# Side-chain swaps in a minibinder against a Coriobacteriia ferredoxin-type protein

How do you grip a surface where hydrophobic side chains, charged groups and a strand's polar backbone lie side by side? That was the problem posed by this site on a 4Fe-4S ferredoxin-type domain-containing protein from Coriobacteriia.

Target sequence: MSRIDGGGIALLLDLDDCIGCFGCEAACRETYRYPYHEDWMKVVRREPFLVDGELRQYHLVAPVLDKCRVCYEADPNPLCVTGCAAQALKIGPLEEIVPQAVGRHCALFTA

Starting 64-residue minibinder: GLNELRSILVSDLWKEQKKSKNYNLEIIIDPDKKKGTATLTLTLREKGDPKHEEEKSRKYIVDN

A model of the two together, with the target as the first chain:
Amino acid sequence: MSRIDGGGIALLLDLDDCIGCFGCEAACRETYRYPYHEDWMKVVRREPFLVDGELRQYHLVAPVLDKCRVCYEADPNPLCVTGCAAQALKIGPLEEIVPQAVGRHCALFTA
Amino acid sequence: GLNELRSILVSDLWKEQKKSKNYNLEIIIDPDKKKGTATLTLTLREKGDPKHEEEKSRKYIVDN
């Protein structure tokens, strides 16, 4: 039976906790050994910038969600999540992830 | 809150993603505790053509 029964797969990245260390990208590549010209999970580091006069910095990720769906169906605790040193990354069905995003400085990725 | 986020997820941007299955949805949630609100930035990112993604971004301001 599918582990995903509502709204598709979702990833949540806590933008205050993520330090841009590439742990999730490396863990994904180690798990699946995809060709080096592909990126199933990519860390997008960003330089500091201004938001309403305040200096802010956060990083993002670029998951290939079709791959993340297949990976999560096989194991609900993928290495990108467990390999995140800052514990900033979560994965699951959209309906389980959305409540965790409320009131939080985060990015949500879904298909 | 939660109901507002769910309502935005059924927005015109997300409805088109569900129909075509050609897009991923990215939502950046930026709370402003002074105002008691959050800014949500929704971006539809086309699979295989990222240079057109910015044309499908929308911002919403919701209560926390």

All structures and outcomes here were computed, and none was measured experimentally. Each variant was made from and compared with the baseline, meaning the best design up to that point. Swaps always refer to the binder.

## Lys47Ile

Binder loop residue Lys47 formed a salt bridge with target Asp66. The binding prediction for Lys47Ile was no real change, so lysine stayed. Isoleucine gave up the bridge and only grazed target Val64, suggesting that the charge pair was dispensable.

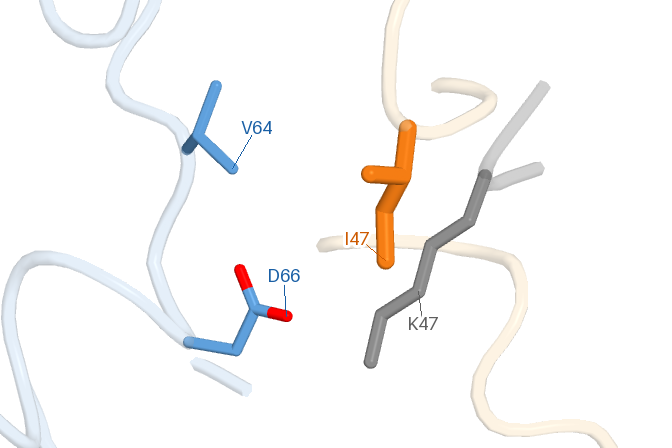
Lys47Ile, with the old side chain gray, the new one orange, and target Val64 and Asp66 blue. Each close-up shows one of several predicted models, with close polar atoms joined by dashes; some don't hold up in repeat predictions, and the text doesn't count them.

## Lys34Asn

Lys34, in a binder loop, had no lasting contact with the target. With Lys34Asn, predicted binding held steady and the baseline stood. Asparagine found no partner either.

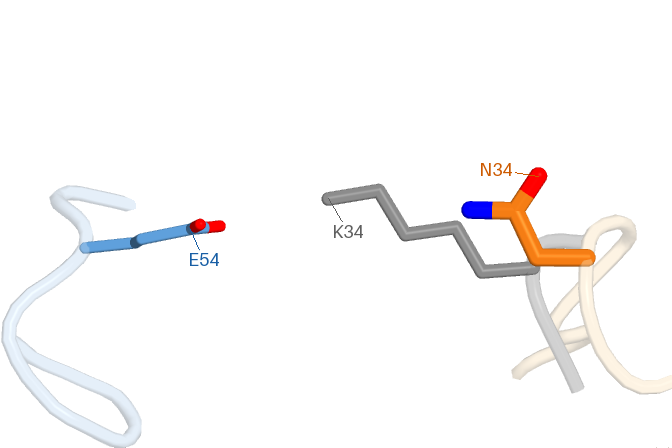
Lys34Asn, shown with target Glu54.

## Asn24Tyr

Asn24, on the binder's first strand, rested against target Leu65. Given tyrosine, the binder was expected to bind better, and this became the baseline. The ring reached target Ala62, Pro63, Leu65 and Phe109, probably burying a hydrophobic patch that the small amide could not cover.

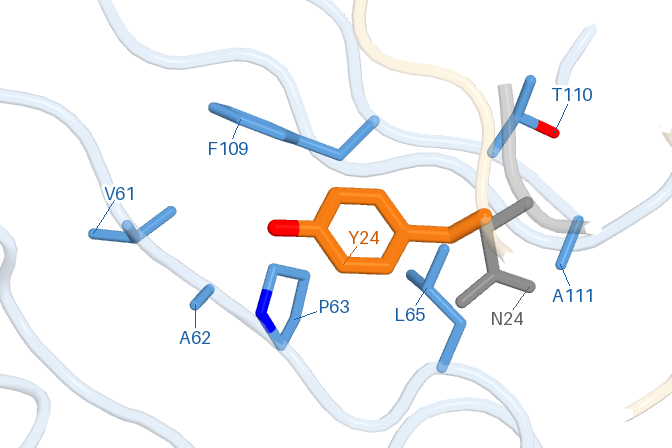
Asn24Tyr among target Ala62, Pro63, Leu65 and Phe109.

## Glu4Ile

Glu4, in the binder's first helix, made no persistent target contact. The computed verdict on Glu4Ile was a gain, and the swap was carried forward. Isoleucine settled against target Val98, plausibly a better partner for a hydrocarbon than for a carboxylate. Binder Leu5 also picked up target Leu94 and Glu95, while binder Leu2 lost its packing.

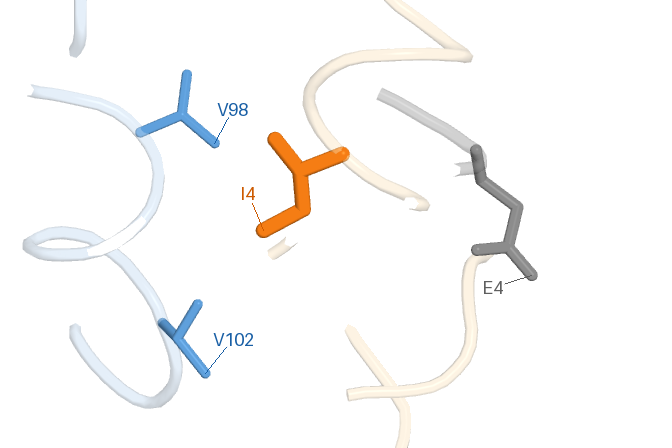
Glu4Ile near target Val98 and Val102, with the old binder overlaid on the new pose.

## Ile27Gln

Binder strand residue Ile27 held target Leu108 through both backbone hydrogen bonding and side-chain packing. With Ile27Gln, modelled binding weakened, so isoleucine stayed. Glutamine kept the hydrogen bond but lost the packing, implying that the paired strands also benefited from nonpolar contact here.

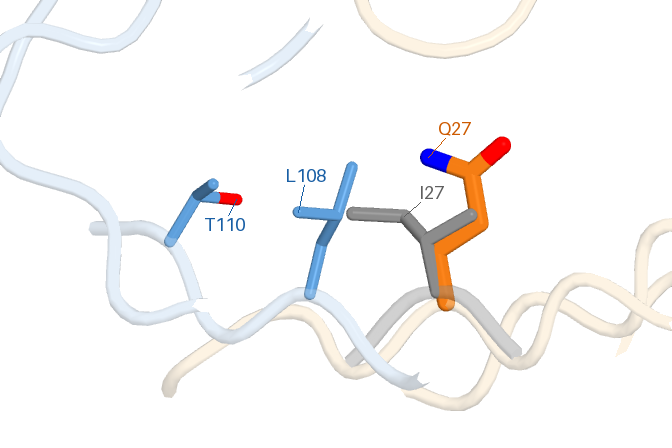
Ile27Gln beside target Leu108 and Thr110.

## Tyr24Leu + Ile27Met + Pro31Leu

Along the binder strand, Tyr24 touched target Pro63, Leu65 and Phe109, Ile27 paired with target Leu108, and Pro31 sat against target Gly103, Arg104 and His105. Given all three swaps, the binder was expected to bind far worse, and none was kept. Methionine preserved the Leu108 contacts, but both leucines only skimmed the target. That made positions 24 and 31 the likelier causes, though their effects were not separated.

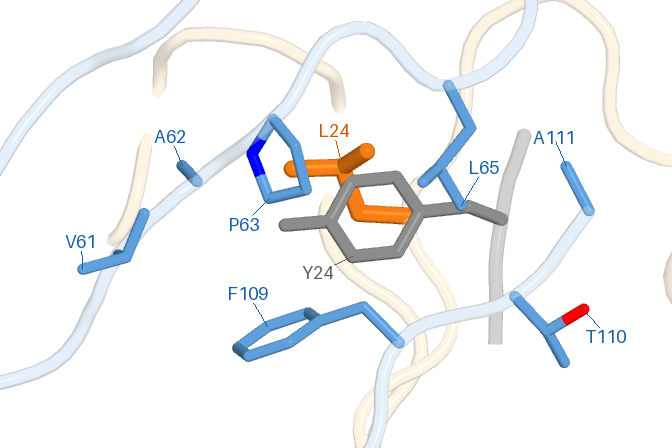
Tyr24Leu with target Ala62, Pro63, Leu65 and Phe109.

## Ile28Ala

Binder strand residue Ile28 leaned on target Tyr58 and Leu60. The prediction for Ile28Ala was essentially no change, leaving the baseline in place. Alanine just brushed target Arg104 and His105, but the binder shifted and its Tyr24 reached target Arg46 and Leu60, perhaps compensating.

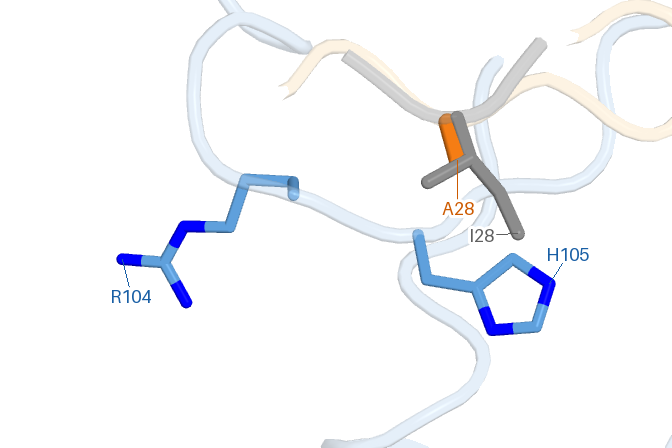
Ile28Ala near target Arg104 and His105, with the old binder overlaid on the new pose.

## Pro50Tyr

Binder loop residue Pro50 lay against target Lys42. With Pro50Tyr, computed binding stayed level, and proline remained. The larger ring simply met the same lysine.

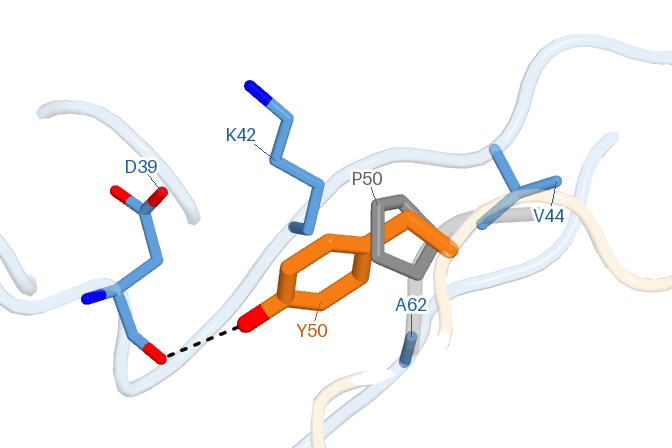
Pro50Tyr with target Asp39, Lys42, Val44 and Ala62.

## Ile29Tyr

Binder strand residue Ile29 shared a backbone hydrogen bond with target Cys106 and nestled against it and target Leu108. Given tyrosine, the binder was expected to bind no differently, so isoleucine stayed. Tyrosine kept the backbone pairing, spread over target Ala101 through Arg104 and hydrogen-bonded to the backbone of target Gly103. Losing the Leu108 contact may have offset these additions.

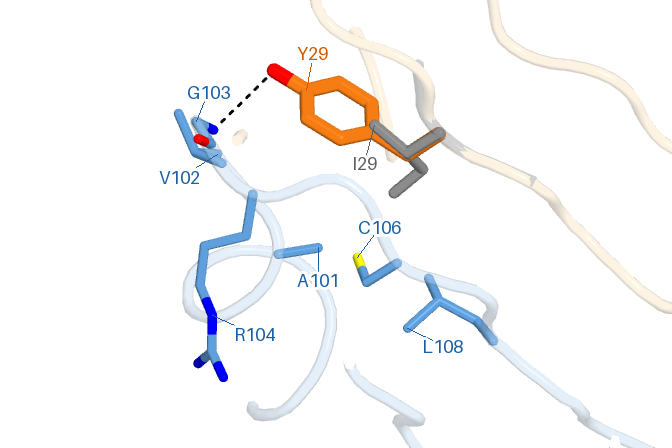
Ile29Tyr with target Ala101 through Arg104, Cys106 and Leu108.

## Leu5Arg + Trp14Phe + Leu25Tyr

In the binder's helices, Leu5 touched target Leu94, Glu95 and Val98, and Trp14 touched target Gly7, Leu94 and Thr110. Binder strand residue Leu25 paired with the backbone of target Thr110. The prediction for the trio was a loss, and it was set aside.

Arginine met target Val98 and Pro99, phenylalanine only grazed target Thr110, and tyrosine preserved the backbone bond. Uncovering target Leu94 may have mattered, but no single swap could be blamed.

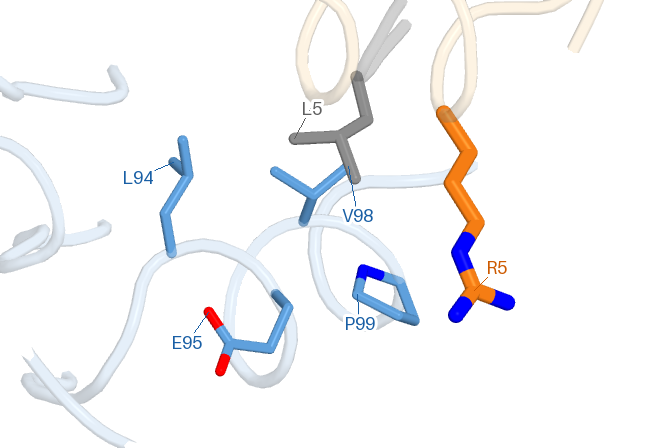
Leu5Arg with target Leu94, Glu95, Val98 and Pro99.

## Gly1Ser + Val10Lys + Lys47Ile

The binder's terminal Gly1 hardly reached target Val98 and Val102, its first-helix Val10 had no regular partner, and its Lys47 bridged to target Asp66. With these swaps, predicted binding improved, and all three entered the baseline.

Serine contacted target Pro99, isoleucine sat against target Val64, and the new lysine stayed clear of the interface. Added packing may have helped, but Lys47Ile alone had been neutral on an earlier baseline, so the credit belonged to the set.

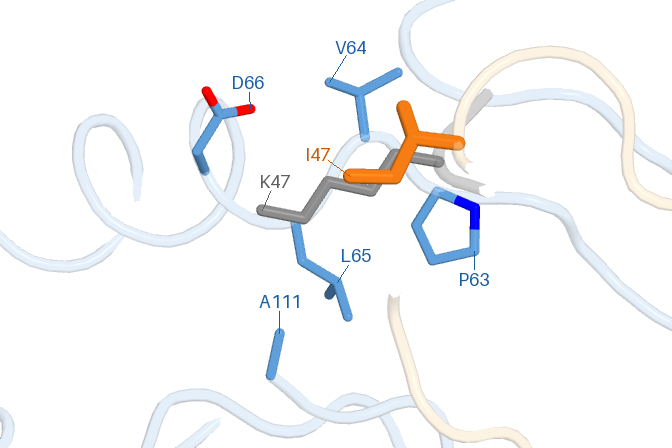
Lys47Ile with target Pro63, Val64, Leu65 and Asp66.

## Pro31Asn

Binder Pro31 fitted against the target loop at Gly103, Arg104 and His105. Given asparagine, the binder was expected to bind far worse, so proline stayed. Asparagine held no stable contact, the binder moved, and its Ile4 and Leu5 lost contacts with the target helix. Proline's compact, rigid ring probably helped seat the strand, which would also fit the earlier variant containing Pro31Leu.

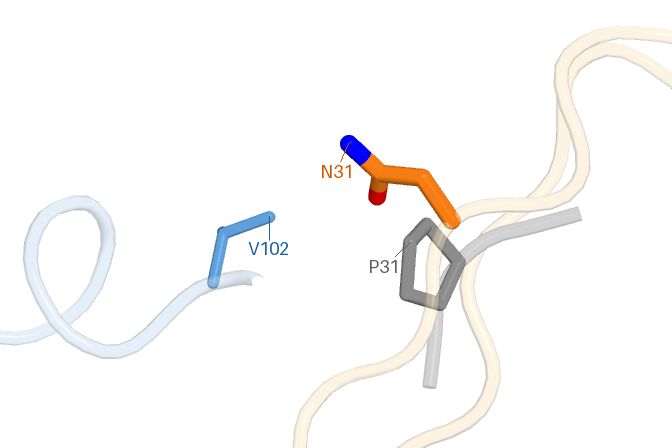
Pro31Asn near target Val102, with the old binder overlaid on the new pose.

## Trp14Phe

Trp14, in the binder's second helix, spanned target Gly7, Leu94 and Thr110. The computed verdict on Trp14Phe alone was little change, and tryptophan was retained. Phenylalanine still touched target Gly7 and Leu94, while binder Leu25 gained packing against target Thr110. A smaller aromatic ring apparently sufficed.

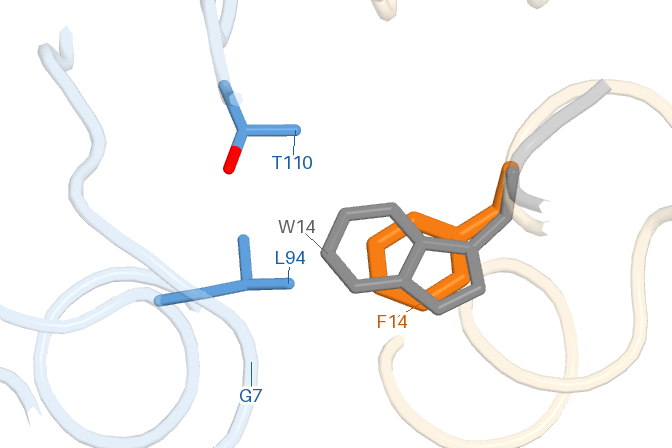
Trp14Phe with target Gly7, Leu94 and Thr110.

## Trp14Thr + Gln17Asn + Glu26Phe

Binder Trp14 covered that same patch, its helix neighbor Gln17 touched target Ala111, and binder strand residue Glu26 lay against target Phe109. With the three swaps, modelled binding weakened sharply, and the baseline stood.

The binder shifted and threonine lost hold of the target. Asparagine added a hydrogen bond to the backbone of target Thr110, and phenylalanine added contact with target Leu60. Losing the ring at position 14 was a plausible cause, though it was not isolated.

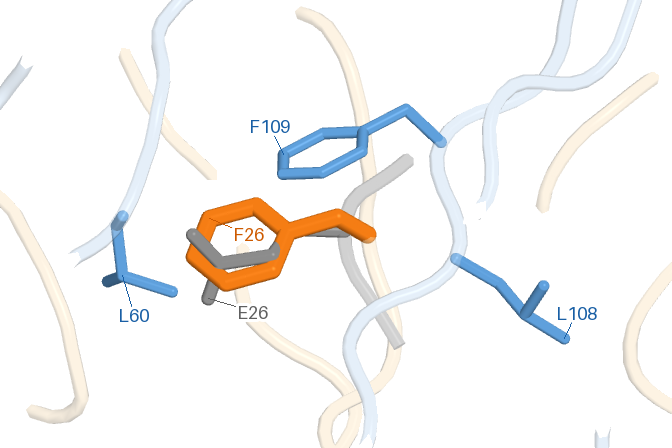
Glu26Phe with target Leu60, Leu108 and Phe109.

## Leu9Lys

Leu9, in the binder's first helix, made only glancing contact with target Leu94. Given lysine, the binder was expected to bind about equally well, and the swap was not kept. Lysine formed a salt bridge with target Glu95, whose benefit may have been cancelled by the cost of shedding water.

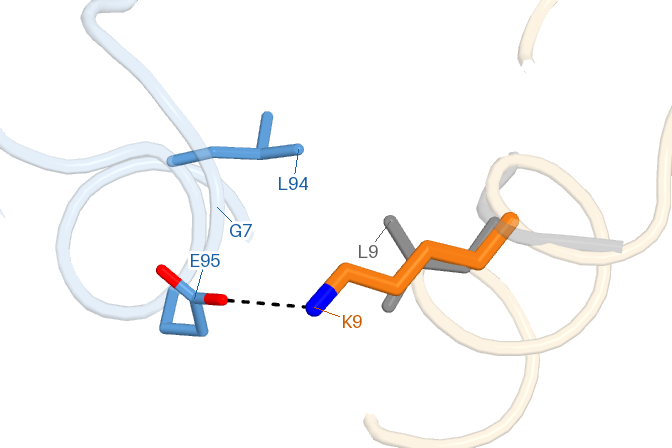
Leu9Lys with target Gly7, Leu94 and Glu95.

## Gln17Phe

Gln17, in the binder's second helix, rested on target Ala111. The binding prediction for Gln17Phe was a loss, so glutamine stayed. Phenylalanine still touched that alanine, but binder Trp14 lost target Thr110. That contact had also disappeared in the neutral Trp14Phe variant, so the contacts did not fully explain this result.

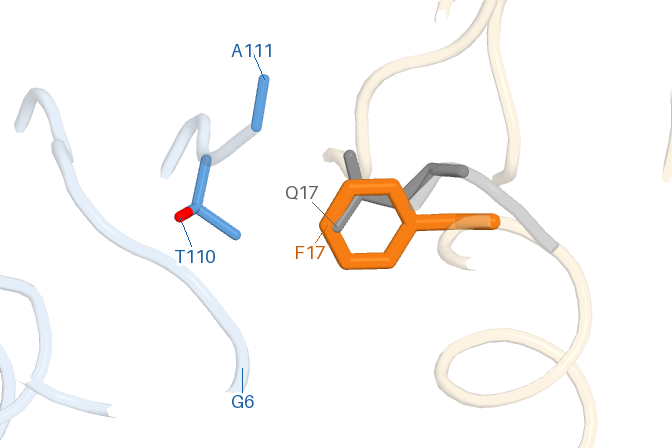
Gln17Phe with target Gly6, Thr110 and Ala111.

## The best design and what this target wants

The best design carried Gly1Ser + Glu4Ile + Val10Lys + Asn24Tyr + Lys47Ile. It was predicted to bind far better than the start, with a confidently modelled interface.

Final sequence: SLNILRSILKSDLWKEQKKSKNYYLEIIIDPDKKKGTATLTLTLREIGDPKHEEEKSRKYIVDN

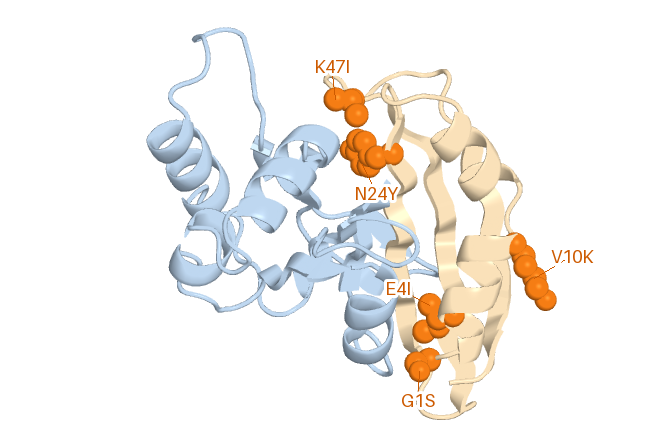
The whole final complex, with the target pale blue, the binder pale orange and side chains that differ from the start as orange spheres.

The predictions favored a binder strand whose positions 25, 27 and 29 paired with the backbones of target Thr110, Leu108 and Cys106. Along it, they preferred tyrosine at 24 over target Pro63, Leu65 and Phe109, a nonpolar side chain at 27, and proline at 31 against the target loop. Binder Asp30 bridged to target Arg56 but was never varied.

In the binder's helices, the models favored a hydrophobic residue at 4 against target Val98, and accepted either tryptophan or phenylalanine at 14, which shared target Leu94 with binder Leu5. Binder Ser1, Lys10 and Ile47 were supported only as a group.

On these predictions, the swaps to avoid were a polar residue at 27, replacing proline at 31, a bulky aromatic at 17 and, less certainly, removing the rings at 14 or 24. An extra salt bridge or a longer reach did not by itself improve predicted binding, and both single swaps that helped placed a ring or hydrocarbon against nonpolar target surface.